# Mutations in an antibody Fv directed at a Mesoplasma florum TIR domain protein

The starting design is an antibody Fv, made of the variable domains of a heavy chain (HC) and a light chain (LC). Its target is a TIR domain-containing protein from Mesoplasma florum, possibly a single domain of it, and modelling cannot place the Fv on this target with any certainty. Every structure and binding outcome described here is computed rather than measured.

Target sequence: MAKNIFISYVHKMNEIDKNKLSNILKLLEYNDCSVKKGEIKEKINDKKIFKEIKINYLSKADITIVLLDQHTMHRKHVDWEIKHSLKLLKKEKLEKIIFLFLKDYSNNNLFSEENCGKRISRIFNNNLASFDYFDNVIKDNKLIDILIKYSFNQNSKNFKGVMYKKLKQNLDCKICEKIN

Starting design: VH: DVQLQESGPSLVKPSQTLSLTCSVTGDVIFDFYLSWIRKFPGNRLEYMGFVLQSIGEEYNPSLKSRISITRDTSKNQYYLDLNSVTTEDTATYYCANVGPQYWGQGTLVTVSA VL: DIVLTQSPATLSVTPGNSVSLSCRASQSVRKKLHWYQQKSHESPRLLIKYASQLLSGIPSRFSGSGSGTDFTLSINSVETEDFGMYFCQQSYENPLTFGGGTKLEIK

The predicted pose of the binder on its target:
């Protein structure tokens, strides 16, 4: 049976990148179970939107892939999807979480709180997810197949410090404000 | 493009550790993974294992008790250590990306007394 | 371990003729089967990924087909540069495995 992949991303900023990945996943016979454009009614409140996402999308996922850019840590809905994926991972209802950096971070601070946010930095330090560059996956689609199939650090069960409360609102950012 | 180059001894004595280095050059995109593959006399290829940077590694179960694949990020180098070698470990050793698509040129290692 | 059986072990062909190389898996690998060429004194070169996806820079005379357990690499109008070893490789489960190879040689 094909594995169900939920892609978490900043919808208004990263739709093109999400579609590229979704096409690769479909070619590799994985099922993209992410929210498609228009599937959730606009103008309902955020809590109802997220309840719908948990019940009808995240609950079906075998794997969560998160597309990371510098704005991802600012977005409440992405943070909510990550935290819920951690809950599912802890309950052994999700196989793994994979993070793909949309930016080329060729520096020593790639996994710092400044670069990827507190929750994601701690996920890395606690070995709770796999990480790679989005461009590597696009250049060589065998890589995402390997990341999905092989589970590195399978014995890491350390959720210390990653389950703190979710964002109540988007963090302040001039670019994020323009896409609201 | 990525370029891969193996280096290390061409002759190792039985019971010792075979140690090889893979140097990676070319595109400077951060690369989380590298694999080792060997080709025995008689053209049989064996996938030995791979490492994703500091995240973890996966080894062929037949080698798991004596293989180690590691990385030095400051040098952009990857290492293969194969402990307690026998003459059956005589092969051409390649480093490659996971998958693999990009291969080094290979280095012949002979295990002989 | 998934065993990949390649046949024939050796295939003699006159340049200009077409050939097909077989790879059979001991269990389904779906489409996660890849083809490599290795010429004497060279490293393996990936030709086809995921059964049928031709890599950039590989001549269009190469093609692949199959799914599940039975896979074929086809070469239309073999050229002298095509002689060498051909390996299939599965990426469906650990450990990743290669077939025993087919030697393509001049008749």

Residues are numbered sequentially along each chain, not by an antibody scheme. Binder residues carry HC or LC, and all others belong to the target. Each variant is built on and compared with the template, the best design up to that point.

## LC lysine 32 to glutamine

Carrying LC lysine 32 to glutamine, the binder is predicted to attach far more firmly. The Fv now takes a defined position, although this CDR-L1 glutamine only grazes target Leu28. So slight a contact does not explain the gain, but removing a positive charge may ease the approach to a surface bearing Lys142 and Lys149. This variant becomes the template.

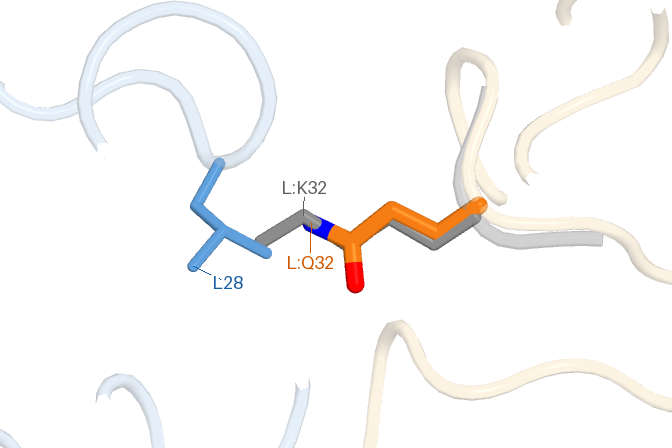
LC lysine 32 to glutamine beside target Leu28, with the old binder laid onto the new pose, the old side chain in gray, the new one in orange and the target in blue. The close-ups each come from a single predicted structure, whose polar contacts are dashed; some don't hold up in repeat predictions, and the text doesn't count them.

## HC phenylalanine 32 to alanine, HC glutamate 58 to threonine and LC serine 91 to phenylalanine

Checked in silico, these mutations together look like a large downgrade. In CDR-H1, HC Phe32 nestles among Leu110, Phe131, Asp132 and Tyr133, whereas alanine makes no lasting contact, and neighbouring residues also release Tyr133. HC Thr58 in CDR-H2 loses Tyr150. LC Phe91 in CDR-L3 meets Ile146, and its backbone hydrogen bond moves from Lys142 to Lys149. New CDR-L1 contacts suggest that the Fv has shifted, but no single mutation can be blamed. The template is kept.

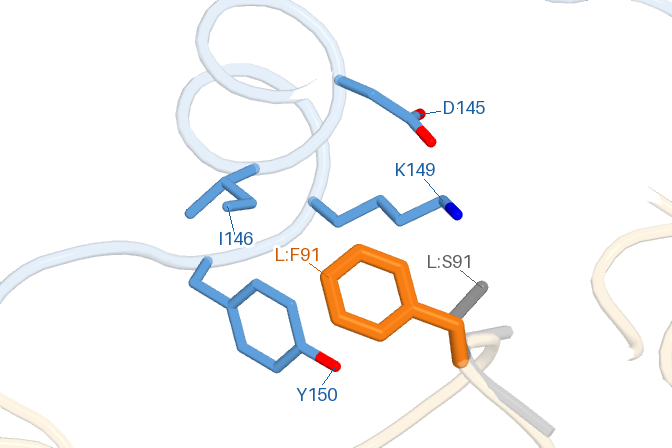
LC serine 91 to phenylalanine near target Asp145, Ile146, Lys149 and Tyr150, with the old binder laid onto the new pose.

## HC leucine 52 to histidine

Predicted binding, given HC leucine 52 to histidine, rises. The CDR-H2 leucine lies against Leu143, Ile146 and Leu147 on a target helix. Histidine keeps only Leu147 of these, but hydrogen bonds to Asp132 and the backbone of Phe131 on a nearby strand. Pairing with these polar groups appears to be worth more than the lost hydrophobic contact. The mutation is carried forward.

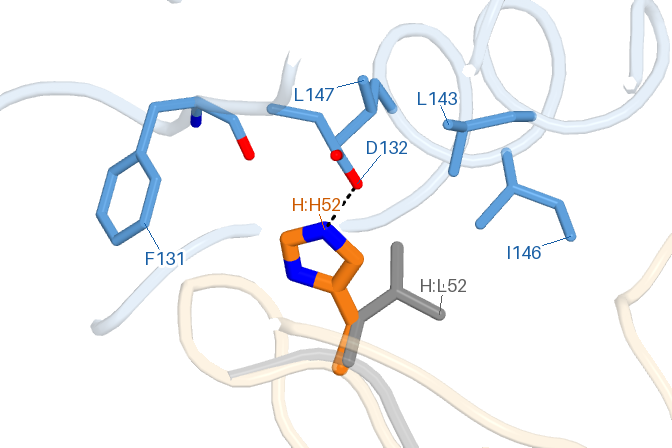
HC leucine 52 to histidine among target Phe131, Asp132, Leu143, Ile146 and Leu147.

## HC isoleucine 55 to valine

With HC isoleucine 55 to valine, the binder is expected to attach about as firmly. One carbon shorter, this CDR-H2 side chain gives up Ile146 but still rests on Leu147 and Tyr150, which seems sufficient. The template retains isoleucine.

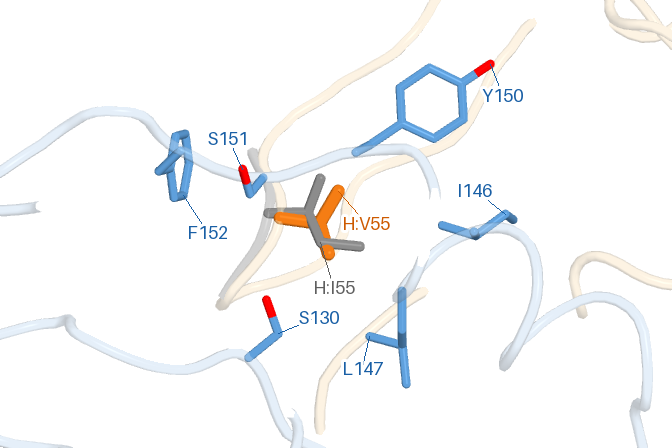
HC isoleucine 55 to valine near target Ile146, Leu147 and Tyr150.

## HC phenylalanine 32 to threonine, HC glycine 99 to glutamate and LC serine 91 to threonine

Assessed computationally, this combination looks neutral. HC Thr32 loses Leu110 but stays against Phe131, Asp132 and Tyr133, adding hydrogen bonds to Asp132 and Asn136, while HC Val28 and HC Asp31 let go of Tyr133. In CDR-H3, HC Glu99 preserves the backbone hydrogen bond to Asp140 but brings a like charge close to it. Both HC Glu99 and LC Thr91 lean on Lys142. Gains and losses may cancel, and the template is unchanged.

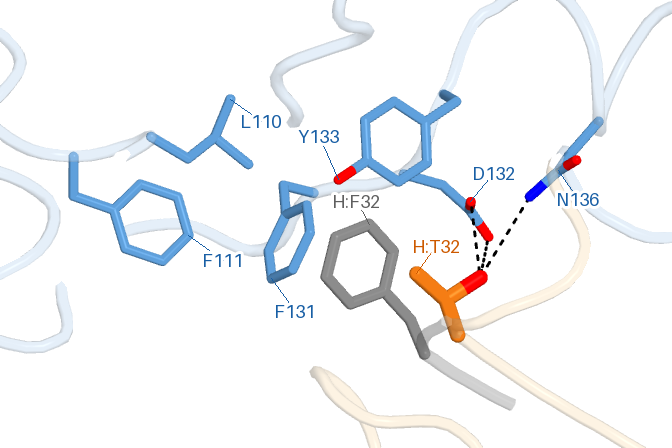
HC phenylalanine 32 to threonine among target Leu110, Phe131, Asp132, Tyr133 and Asn136.

## HC tyrosine 33 to arginine

Modelled binding drops with HC tyrosine 33 to arginine. The CDR-H1 tyrosine contacts Asp132, Asn136 and Leu143 and hydrogen bonds to Asp140. Arginine keeps Asn136 and Leu143 and forms salt bridges with both aspartates, so the contacts alone do not account for the loss. Possibly the bridges fail to repay the cost of stripping water from a charged group beside Leu143. The variant is set aside.

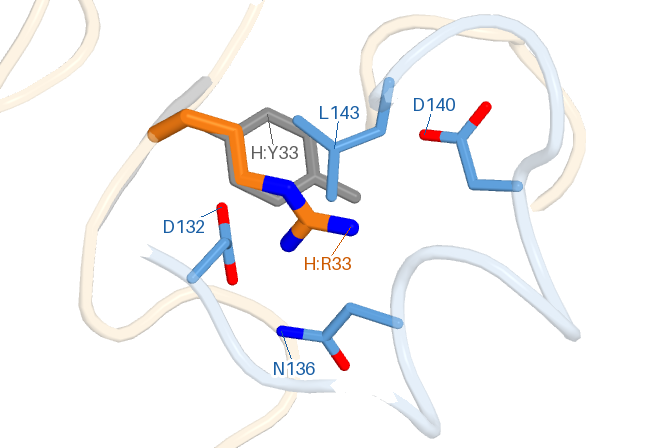
HC tyrosine 33 to arginine among target Asp132, Asn136, Asp140 and Leu143.

## HC phenylalanine 32 to proline

Carrying HC phenylalanine 32 to proline, the binder is predicted to attach far less firmly. Proline holds none of the aromatic ring's partners, and the loss spreads along CDR-H1: HC Val28 leaves Tyr133, and the hydrogen bonds from HC Ile29 to Asn136 and HC Asp31 to Tyr133 disappear. Proline restricts the backbone and lacks an amide hydrogen, so it may distort the loop as well as vacate the site. New contacts elsewhere, including LC Gln53 with Leu27, do not compensate, and the template stands.

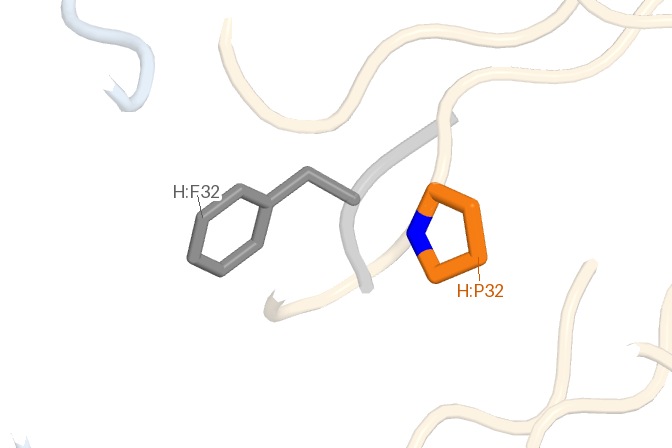
HC phenylalanine 32 to proline, with the old binder laid onto the new pose and no target residue close enough to be drawn.

## HC valine 98 to phenylalanine

Tested in silico, HC valine 98 to phenylalanine makes little difference. Either residue at this CDR-H3 position sits against Lys142, Leu143 and Ile146 and bonds to Asp140 through its backbone, so the larger ring finds no new partner. LC Tyr92 gains a backbone hydrogen bond to Lys149 without evident benefit. Valine stays in the template.

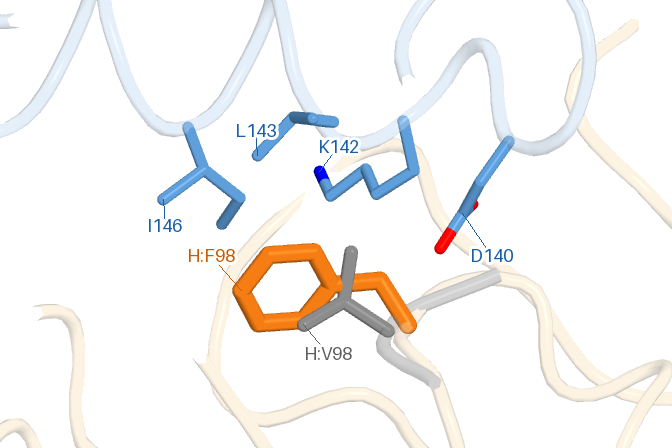
HC valine 98 to phenylalanine against target Asp140, Lys142, Leu143 and Ile146.

## HC valine 28 to lysine, HC tyrosine 33 to histidine and HC glutamate 58 to tyrosine

Computed binding, given these three mutations, rises. HC Lys28 in CDR-H1 retains the valine's contact with Tyr133 and reaches the backbone of Tyr105 with a hydrogen bond. Its own backbone bonds to Asn136, replacing the bond from HC Ile29. HC His33 keeps only Leu143 of the tyrosine's partners, and HC Tyr58 lies against Tyr150 as the glutamate does. HC Ser54 also gains a backbone hydrogen bond to Ser130. The new bonds may drive the improvement, but the mutations' shares cannot be separated. All three enter the template.

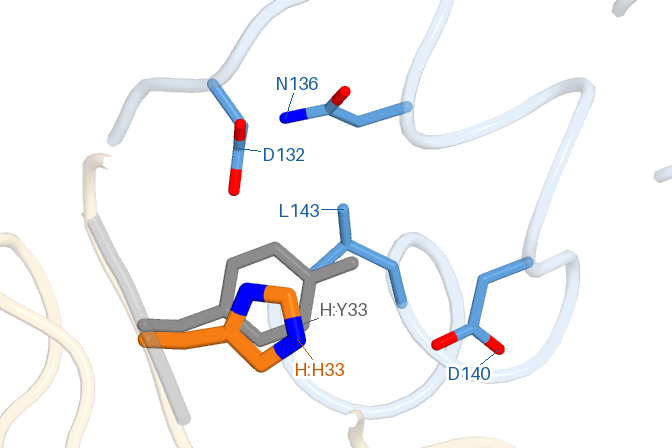
HC tyrosine 33 to histidine near target Asp132, Asn136, Asp140 and Leu143.

## HC lysine 28 to isoleucine, HC serine 54 to asparagine and LC glutamine 32 to leucine

With these mutations, the binder is expected to attach less firmly. HC Ile28 still touches Tyr133 but forfeits the bonds to Tyr105 and Asn136, although HC Ile29 recovers the latter. In CDR-H2, HC Ser54 hydrogen bonds to Ser130 and the Phe131 backbone; asparagine bonds instead to the backbones of Ala129 and Ser130, and HC Gln53 loses Phe131. LC Leu32 merely brushes Leu27 and Leu28. Either HC mutation is a plausible cause, though none of the three is isolated. The template is kept.

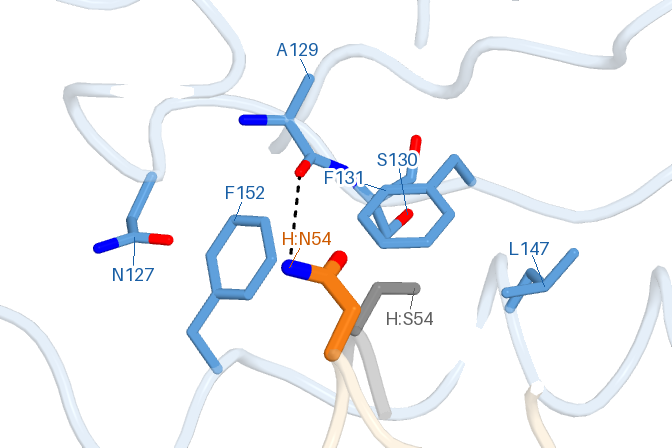
HC serine 54 to asparagine near target Ala129, Ser130, Phe131 and Phe152.

## HC serine 54 to glutamine

Checked in silico, HC serine 54 to glutamine looks like a downgrade. Glutamine remains against Ser130 and Phe131 but hydrogen bonds to neither, and bonds gained from HC Ile29 to Asn136 and HC His33 to Asp132 do not make up the difference. A short side chain probably lets the loop fit closely to the strand, a reading consistent with the asparagine variant. Serine is retained.

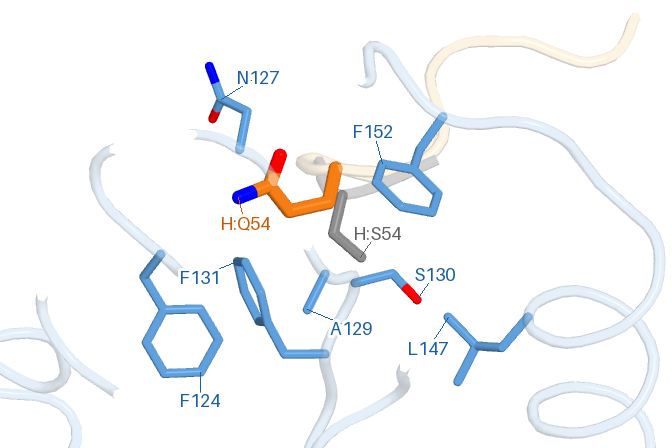
HC serine 54 to glutamine near target Ala129, Ser130, Phe131 and Leu147.

## HC aspartate 31 to alanine, HC tyrosine 58 to aspartate and HC valine 98 to isoleucine

Predicted binding stays about level with this combination. HC Ala31 touches Tyr133 without the aspartate's hydrogen bond, while HC Asp58 adds a hydrogen bond to the existing contact with Tyr150. HC Ile98 loses Leu143 but keeps Lys142, Ile146 and the backbone bond to Asp140. These positions may be tolerant, or the changes may offset one another. The template is unchanged.

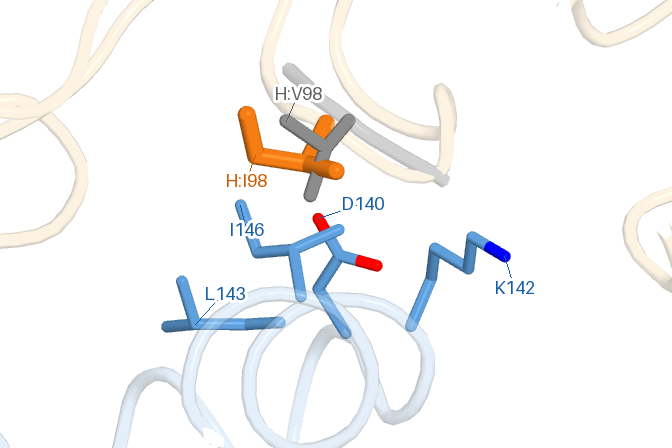
HC valine 98 to isoleucine near target Asp140, Lys142, Leu143 and Ile146.

## LC tyrosine 92 to isoleucine

Carrying LC tyrosine 92 to isoleucine, the binder is predicted to attach with much the same firmness. The CDR-L3 tyrosine only skims Lys149, and isoleucine bonds to that residue through its backbone, so the side chain seems to contribute little. The mutation is not adopted.

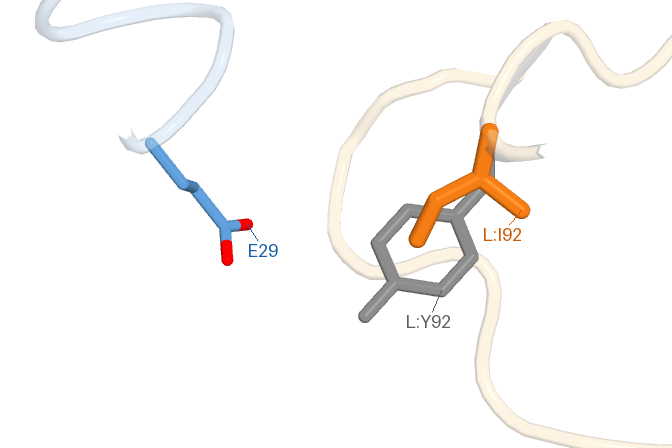
LC tyrosine 92 to isoleucine, shown with target Glu29.

## HC aspartate 27 to glutamate, HC phenylalanine 50 to alanine and HC glycine 56 to arginine

Evaluated computationally, this variant looks like a weaker binder. HC Glu27 preserves the CDR-H1 salt bridge with Lys139. In CDR-H2, HC Arg56 rests on Phe152, which glycine hardly reaches, but HC Ala50 loses the phenylalanine's contacts with Ile146 and Tyr150. HC Ile55 also leaves Leu147, and HC Val98 leaves Leu143. Poorer hydrophobic coverage of the helix is a likely cause, although the alanine is not tested alone. The template stands.

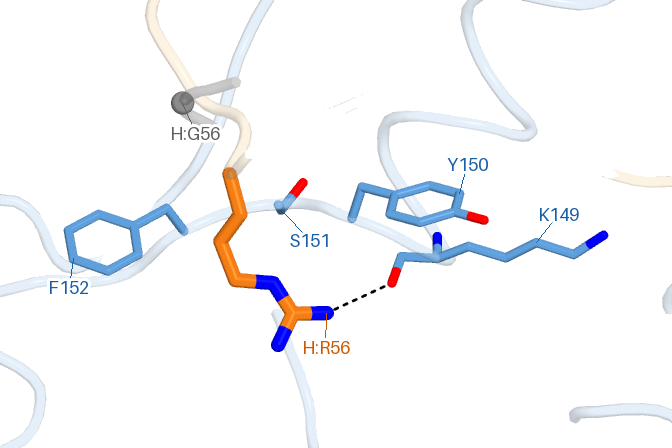
HC glycine 56 to arginine near target Lys149, Tyr150, Ser151 and Phe152.

## The resulting design and what the target favors

The best design combines LC lysine 32 to glutamine with HC valine 28 to lysine, HC tyrosine 33 to histidine, HC leucine 52 to histidine and HC glutamate 58 to tyrosine. It is predicted to bind far better than the starting design, through a confidently modelled interface.

Final design: VH: DVQLQESGPSLVKPSQTLSLTCSVTGDKIFDFHLSWIRKFPGNRLEYMGFVHQSIGEYYNPSLKSRISITRDTSKNQYYLDLNSVTTEDTATYYCANVGPQYWGQGTLVTVSA VL: DIVLTQSPATLSVTPGNSVSLSCRASQSVRKQLHWYQQKSHESPRLLIKYASQLLSGIPSRFSGSGSGTDFTLSINSVETEDFGMYFCQQSYENPLTFGGGTKLEIK

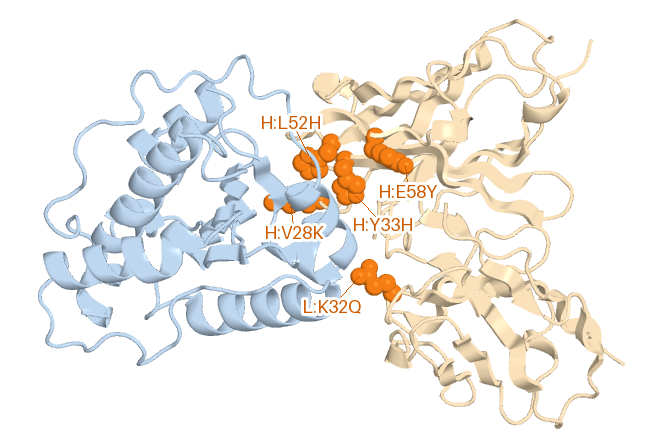
The whole final complex, with the target in pale blue, the binder in pale orange and side chains that differ from the start as orange spheres.

The predictions favor an interface carried mainly by the HC. Along the target strand from Ser130 to Tyr133, they favor an aromatic ring at HC 32, a hydrogen-bonding histidine at HC 52 and a small serine at HC 54. Lysine at HC 28, histidine at HC 33 and tyrosine at HC 58 are supported only as a set. Hydrophobic residues at HC 50, HC 55 and HC 98 cover the helical face of Leu143, Ile146 and Leu147, along with nearby Tyr150, and the last two positions allow some latitude in size.

Polar contacts complete the modelled site: CDR-H3 hydrogen bonds to Asp140, an acidic residue at HC 27 pairs with Lys139, and LC Arg30 pairs with Glu29. At LC 32, neutral glutamine is strongly preferred to lysine. The predictions disfavor proline at HC 32, arginine at HC 33 despite its salt bridges, and longer amide side chains at HC 54. Less certainly, since the evidence comes from combined mutations, they also argue against trimming the rings at HC 32 and HC 50 to alanine.